User: What chemical problem does this site on the N-deoxyribosyltransferase from unclassified Caudoviricetes pose?

Reply: Its loops and helices mix acidic and basic side chains with a few greasy ones, so a binder must cover nonpolar patches while satisfying the charges beside them. Every structure and outcome discussed here is computed, not measured.

User: Here is the target: MKKIYISQAMRGRKDSVIREERLEVIDLLKQKYDDVEILDSLIDDYPPSYIKKESLWYLAKSLEILAEADATYFIDGWSGCRGCEIEHLACEEYGIEIIHD

And the starting minibinder: MLSLAELFDLLRRYAAAGAPREEVKPLFREMRRRMFRADRRGASPEEEEIFEAFEDLKAAYAESQGISAEEFFDLYYQ

What happens in a round with the binder mutations F36Y and D74E?

Reply: The pair comes out behind in the prediction. In helix 2, Phe36 lies against target Ile18, Arg19 and Leu42, whereas tyrosine keeps only Leu42. In helix 4, Glu74 still touches target Arg11 but lacks the salt bridge Asp74 makes. Either loss could be responsible.

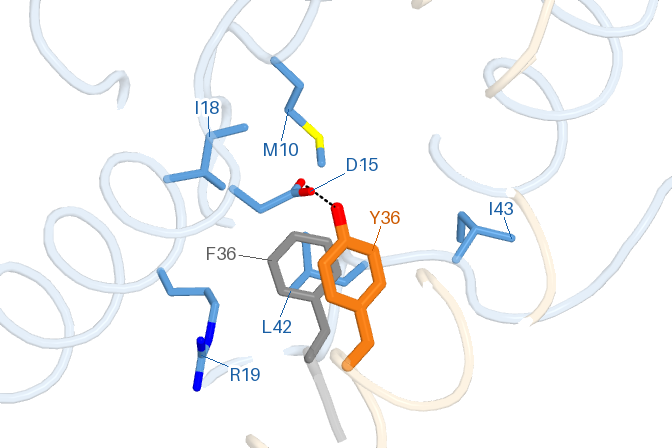
F36Y near target Ile18, Arg19 and Leu42, with the old side chain gray, the new one orange and target residues blue. In every panel, a dashed line is a polar contact in that particular model; the discussion ignores those that don't recur across predictions.

User: What about D39V with E55D?

Reply: This design comes out ahead and becomes the reference. Val39 in helix 2 trades a salt bridge with target Arg19 for packing against Arg19, Leu23 and Leu42, a plausible home for a greasy side chain. In helix 3, the shorter Asp55 keeps its hydrogen bond to the target's Asp15 backbone and adds bonds to Ser16. The credit cannot be divided.

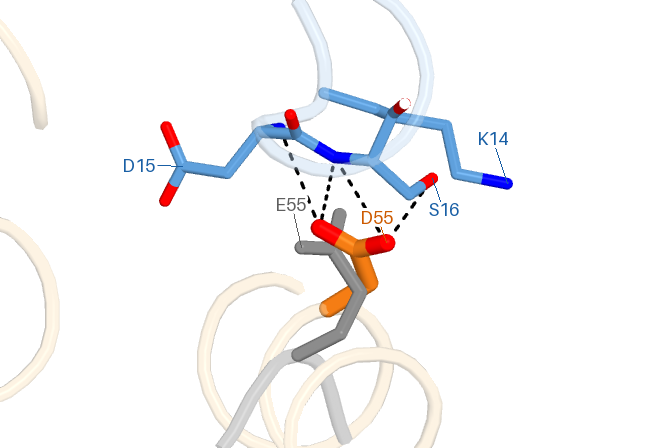
E55D beside target Lys14, Asp15 and Ser16.

User: And F73L, in helix 4?

Reply: It falls far behind in the prediction. Phe73 rests on target Met10 and Arg11, and with leucine the binder has no reliable placement. Greasiness alone seems insufficient, so the broad, flat ring may matter.

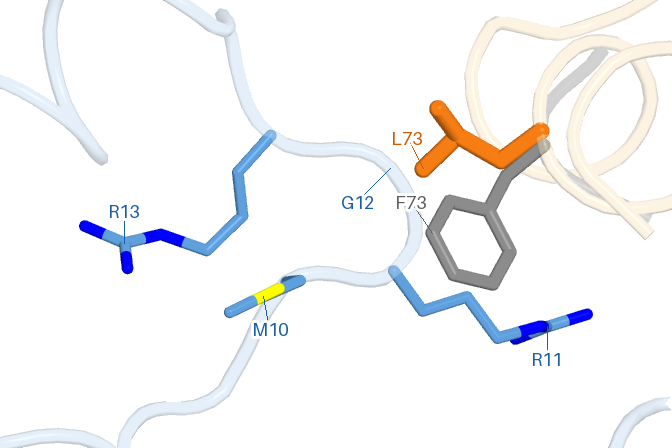
F73L, laid onto the earlier design's pose, near target Met10 and Arg11.

User: How do R32L and R33N fare in helix 2?

Reply: Together they come out ahead, and both are kept. Leu32, like the arginine, only grazes target Met10 and Asp15. Asn33 gives up a hydrogen bond to the target's Asp44 backbone, but stays against that residue and bonds to Tyr46. Nearby, binder Arg29 gains a bond to the target's Ile43 backbone, while Lys25 takes over its salt bridge with target Glu54. Neither mutation is isolated.

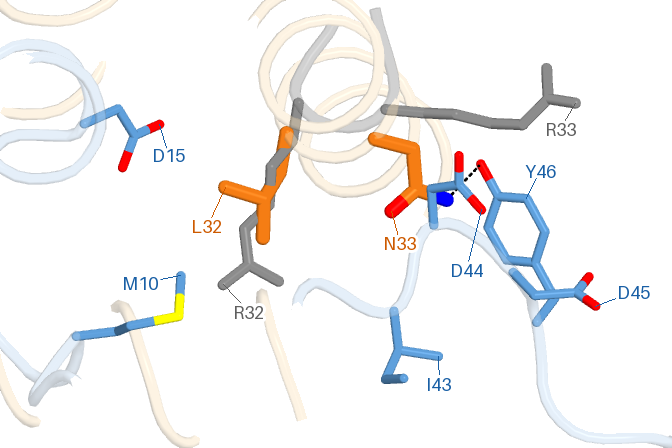
R32L and R33N with target Met10, Asp15, Asp44 and Tyr46.

User: What does F73D do?

Reply: The prediction puts it behind. Aspartate touches target Arg11 and hydrogen-bonds to the Gly12 backbone, but loses the ring's contact with Met10. Binder Lys58 and Tyr77 also stop packing against target Asp15. A polar bond apparently cannot replace the ring.

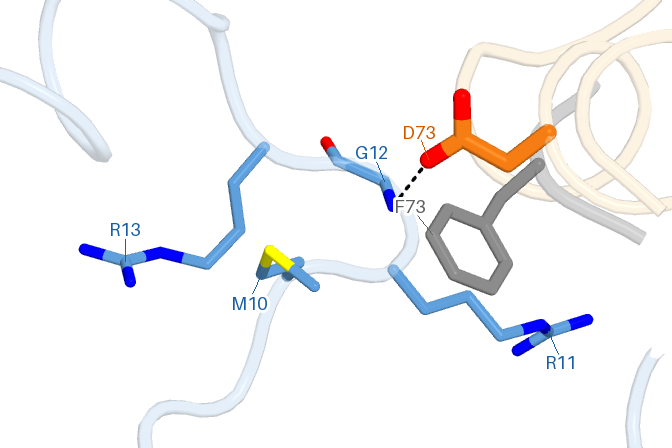
F73D beside target Met10, Arg11 and Gly12.

User: And F36D?

Reply: That comes out far behind. In the current reference, Phe36 nestles among target Met10, Leu42, Ile43 and Asp44. Aspartate would put a charge into this largely greasy patch, next to another acid, which may explain why no convincing complex emerges.

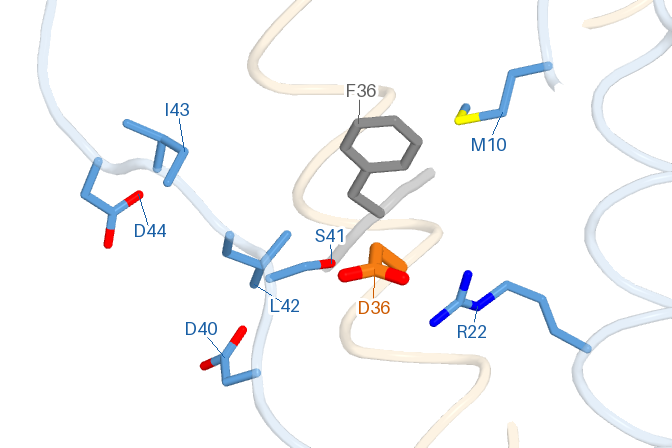
F36D among target Met10, Leu42, Ile43 and Asp44.

User: What about R12Q, in helix 1?

Reply: It comes out ahead and is carried forward. Neither arginine nor glutamine here touches the target consistently, and elsewhere binder Val39 loses a contact with target Arg22. The contacts do not explain the gain.

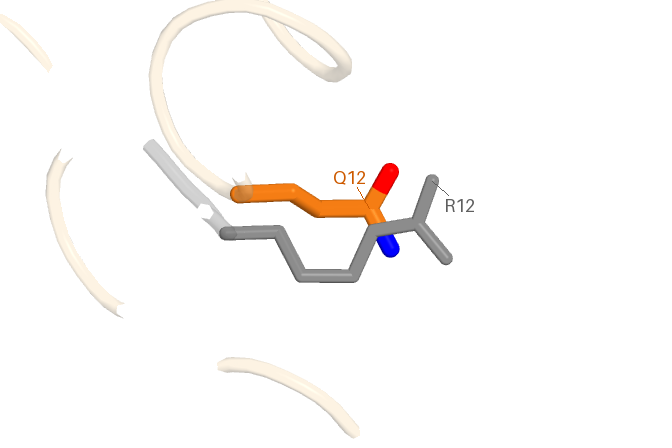
R12Q, with no target residue close enough to draw.

User: How about E30H with Q78K?

Reply: They land behind the reference. His30 in helix 2 preserves the hydrogen bond to target Tyr46, and Lys78 at the binder's tip still leans on target Ser55. Both make the binder more positive, but the unchanged contacts offer no explanation.

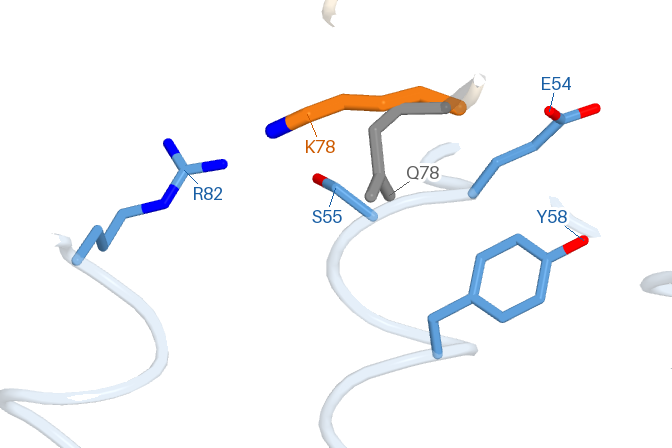
Q78K near target Glu54, Ser55 and Tyr58.

User: What follows from R40K, in helix 2?

Reply: It comes out behind in the prediction. Like Arg40, lysine forms salt bridges with target Asp40 and Asp44 and bonds to the Leu42 backbone. Arginine's wider charged group might span these partners better, though the contacts show no loss.

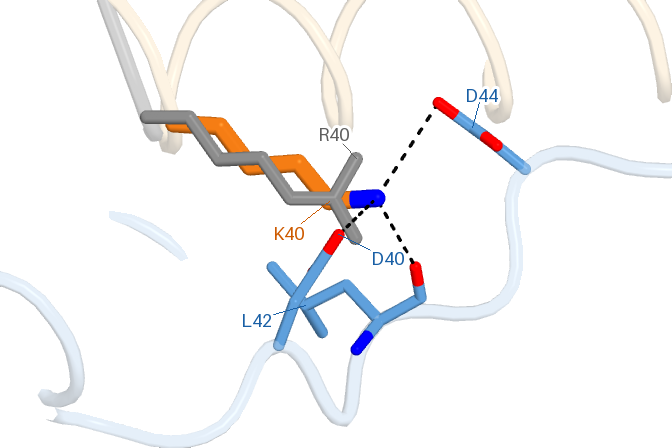
R40K with target Asp40, Leu42 and Asp44.

User: And R40M with Y77Q?

Reply: This pair finishes far behind, and its pose is uncertain. Methionine cannot make Arg40's salt bridges, while glutamine removes the helix 4 ring that lies against target Asp15 and hydrogen-bonds to it. The damage could come from either or both.

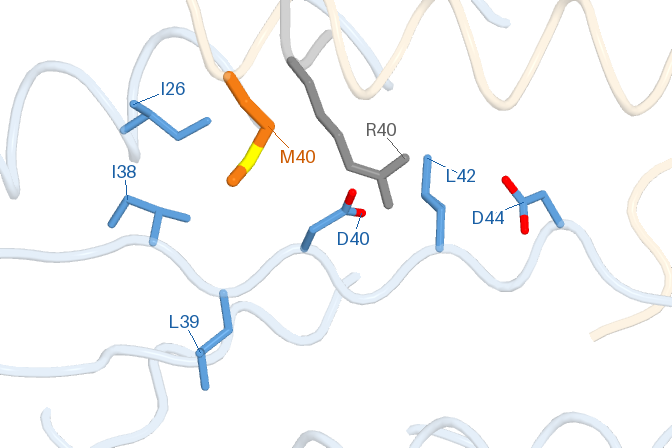
R40M near target Asp40, Leu42 and Asp44.

User: What does E48R do in helix 3?

Reply: The prediction leaves it far behind. Glu48 forms a salt bridge with target Arg19, whereas arginine hardly reaches that residue, probably because like charges repel. Binder Arg37 also loses its bond to the target's Asp44 backbone.

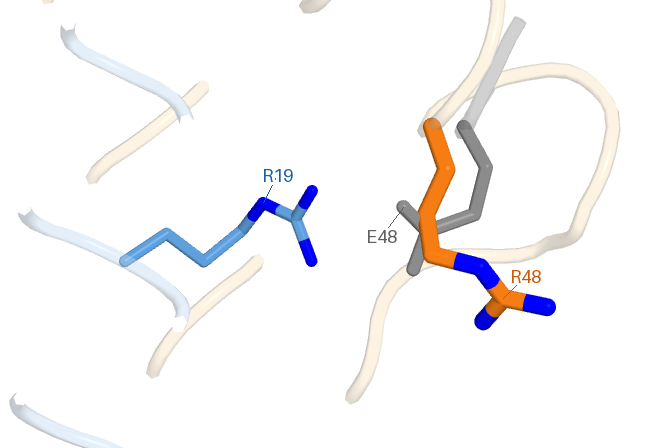
E48R and target Arg19.

User: How do N33A and R40Y compare with the reference?

Reply: They come out behind. Ala33 cannot keep the hydrogen bond to target Tyr46, and binder Glu30 loses its own. Tyr40 settles against target Ile26, Ile38 and Asp40, but arginine's salt bridges and backbone bond are gone. The new packing seems not to repay the combined polar losses.

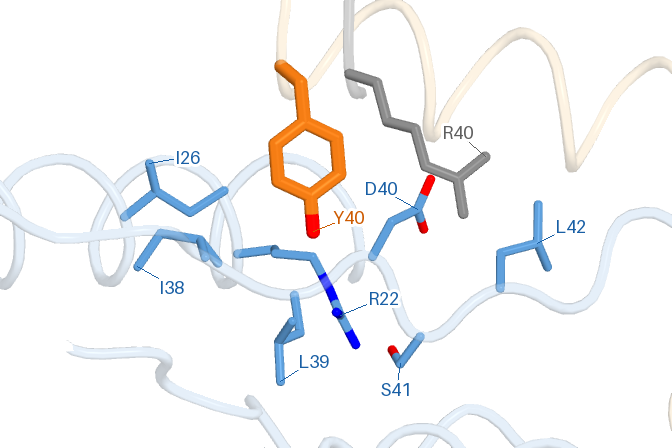
R40Y near target Ile26, Ile38 and Asp40.

User: What about R29I with D55S?

Reply: The design drops far behind, with no dependable docking arrangement. In helix 2, Arg29 lies along target Tyr46 and Tyr58, bonding to Tyr58 and the Ile43 backbone, which isoleucine's side chain cannot do. Serine may be too short for Asp55's bonds to target Asp15 and Ser16. Their separate effects are unknown.

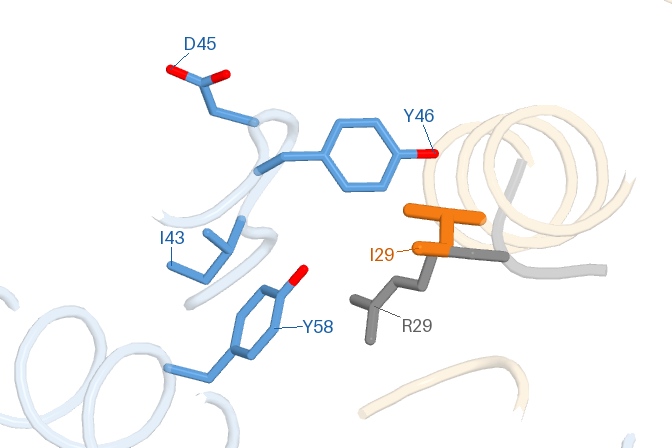
R29I near target Ile43, Tyr46 and Tyr58.

User: And F54Y, in helix 3?

Reply: It comes out ahead, giving a new reference. Phe54 only brushes target Asp15, while tyrosine packs against it, and binder Met35 gains contact with target Ile18. The hydroxyl may suit this polar spot, although no hydrogen bond appears.

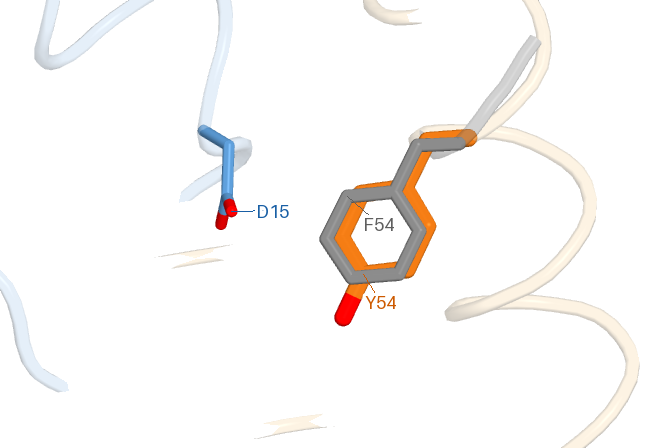
F54Y beside target Asp15.

User: What if N33A is combined with F73D?

Reply: That puts the design far behind in the prediction. Ala33 loses the bond to target Tyr46, and Asp73 again exchanges Met10 packing for a Gly12 backbone bond. Binder Tyr54 also leaves target Asp15. The drop exceeds that of F73D alone, hinting that Asn33 contributes, though the reference has changed since.

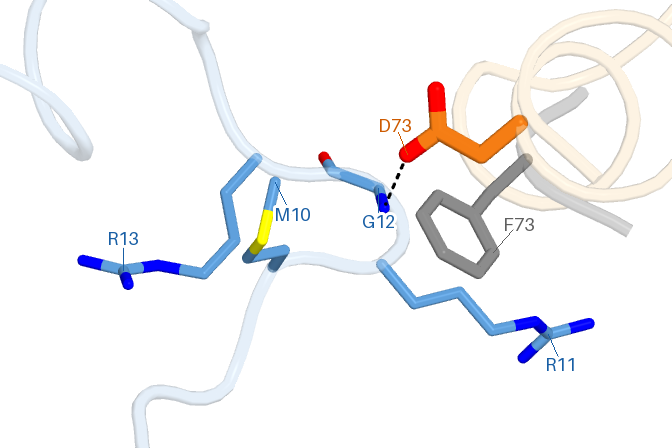
F73D with target Met10, Arg11 and Gly12.

User: What about E70A, in helix 4?

Reply: It comes out about level, so the reference stays. Alanine still touches target Arg11 but no longer Gly12, and binder Asp74 gains packing against Arg11. Glu70 has no salt bridge to lose, which may make it dispensable.

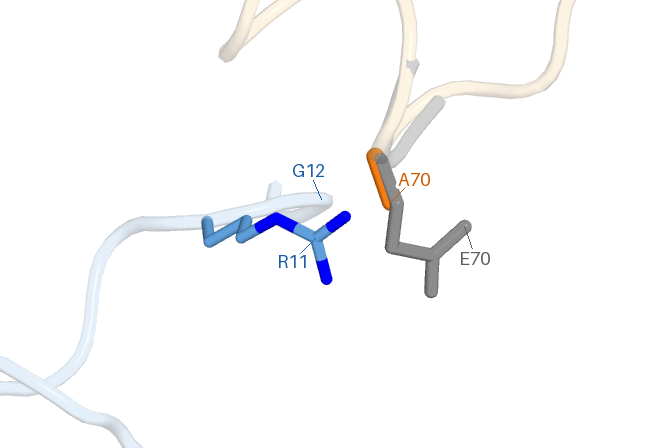
E70A beside target Arg11 and Gly12.

User: And M35A with E52Y?

Reply: They come out ahead in the prediction and are kept. Ala35 in helix 2 surrenders most of methionine's contact with target Asp15, Ile18 and Arg19. In helix 3, where Glu52 has no steady partner, tyrosine packs against target Ser16 and hydrogen-bonds to Glu20. Binder Val39 also regains target Leu23. Replacing an acid near Glu20 with a hydrogen-bond donor makes chemical sense, but either mutation could drive the gain.

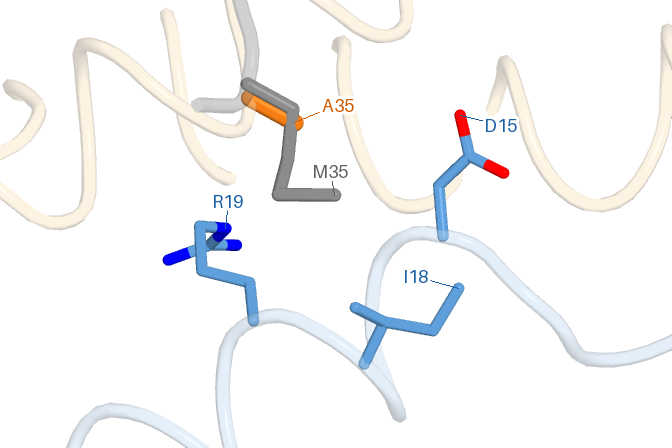
M35A near target Asp15, Ile18 and Arg19.

User: Which design is best overall?

Reply: This latest one, which comes out far ahead of the start with a confidently predicted interface. It carries R12Q, R32L, R33N, M35A, D39V, E52Y, F54Y and E55D.

Its sequence is: MLSLAELFDLLQRYAAAGAPREEVKPLFREMLNRAFRAVRRGASPEEEEIFYAYDDLKAAYAESQGISAEEFFDLYYQ

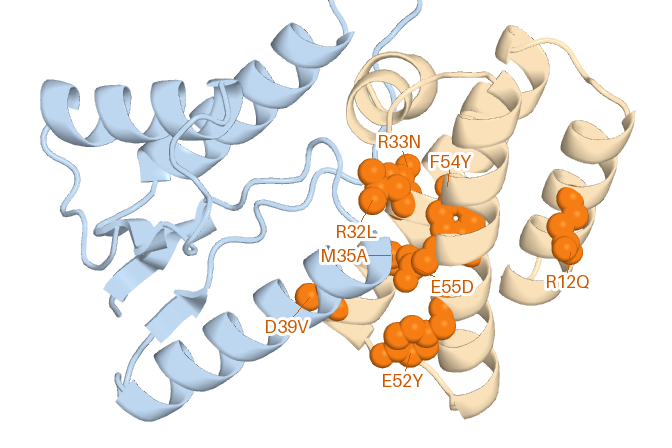
The final complex, with the target pale blue, the binder pale orange and side chains that differ from the start as orange spheres.

User: What does this target want from a binder?

Reply: The predictions favor phenylalanine at binder position 36, over target Met10, Leu42 and Ile43, and at 73, against Met10 and Arg11. Around these rings they favor matched charges, with binder Arg40 facing target Asp40 and Asp44, and binder Glu48 facing target Arg19. Binder Tyr54 is preferred beside target Asp15.

Support from paired mutations is less certain. It points to greasy Val39 by target Leu23 and Leu42, and to hydrogen-bonding side chains: Arg29 and Asn33 along the target's 43–46 loop, and Tyr52, Asp55 and Tyr77 around target Asp15, Ser16 and Glu20. Binder position 70 tolerates alanine.

The predictions argue against an acid in place of either phenylalanine, a positive charge at 48, and assuming that similar side chains are interchangeable, since leucine at 73 and lysine at 40 both come out behind.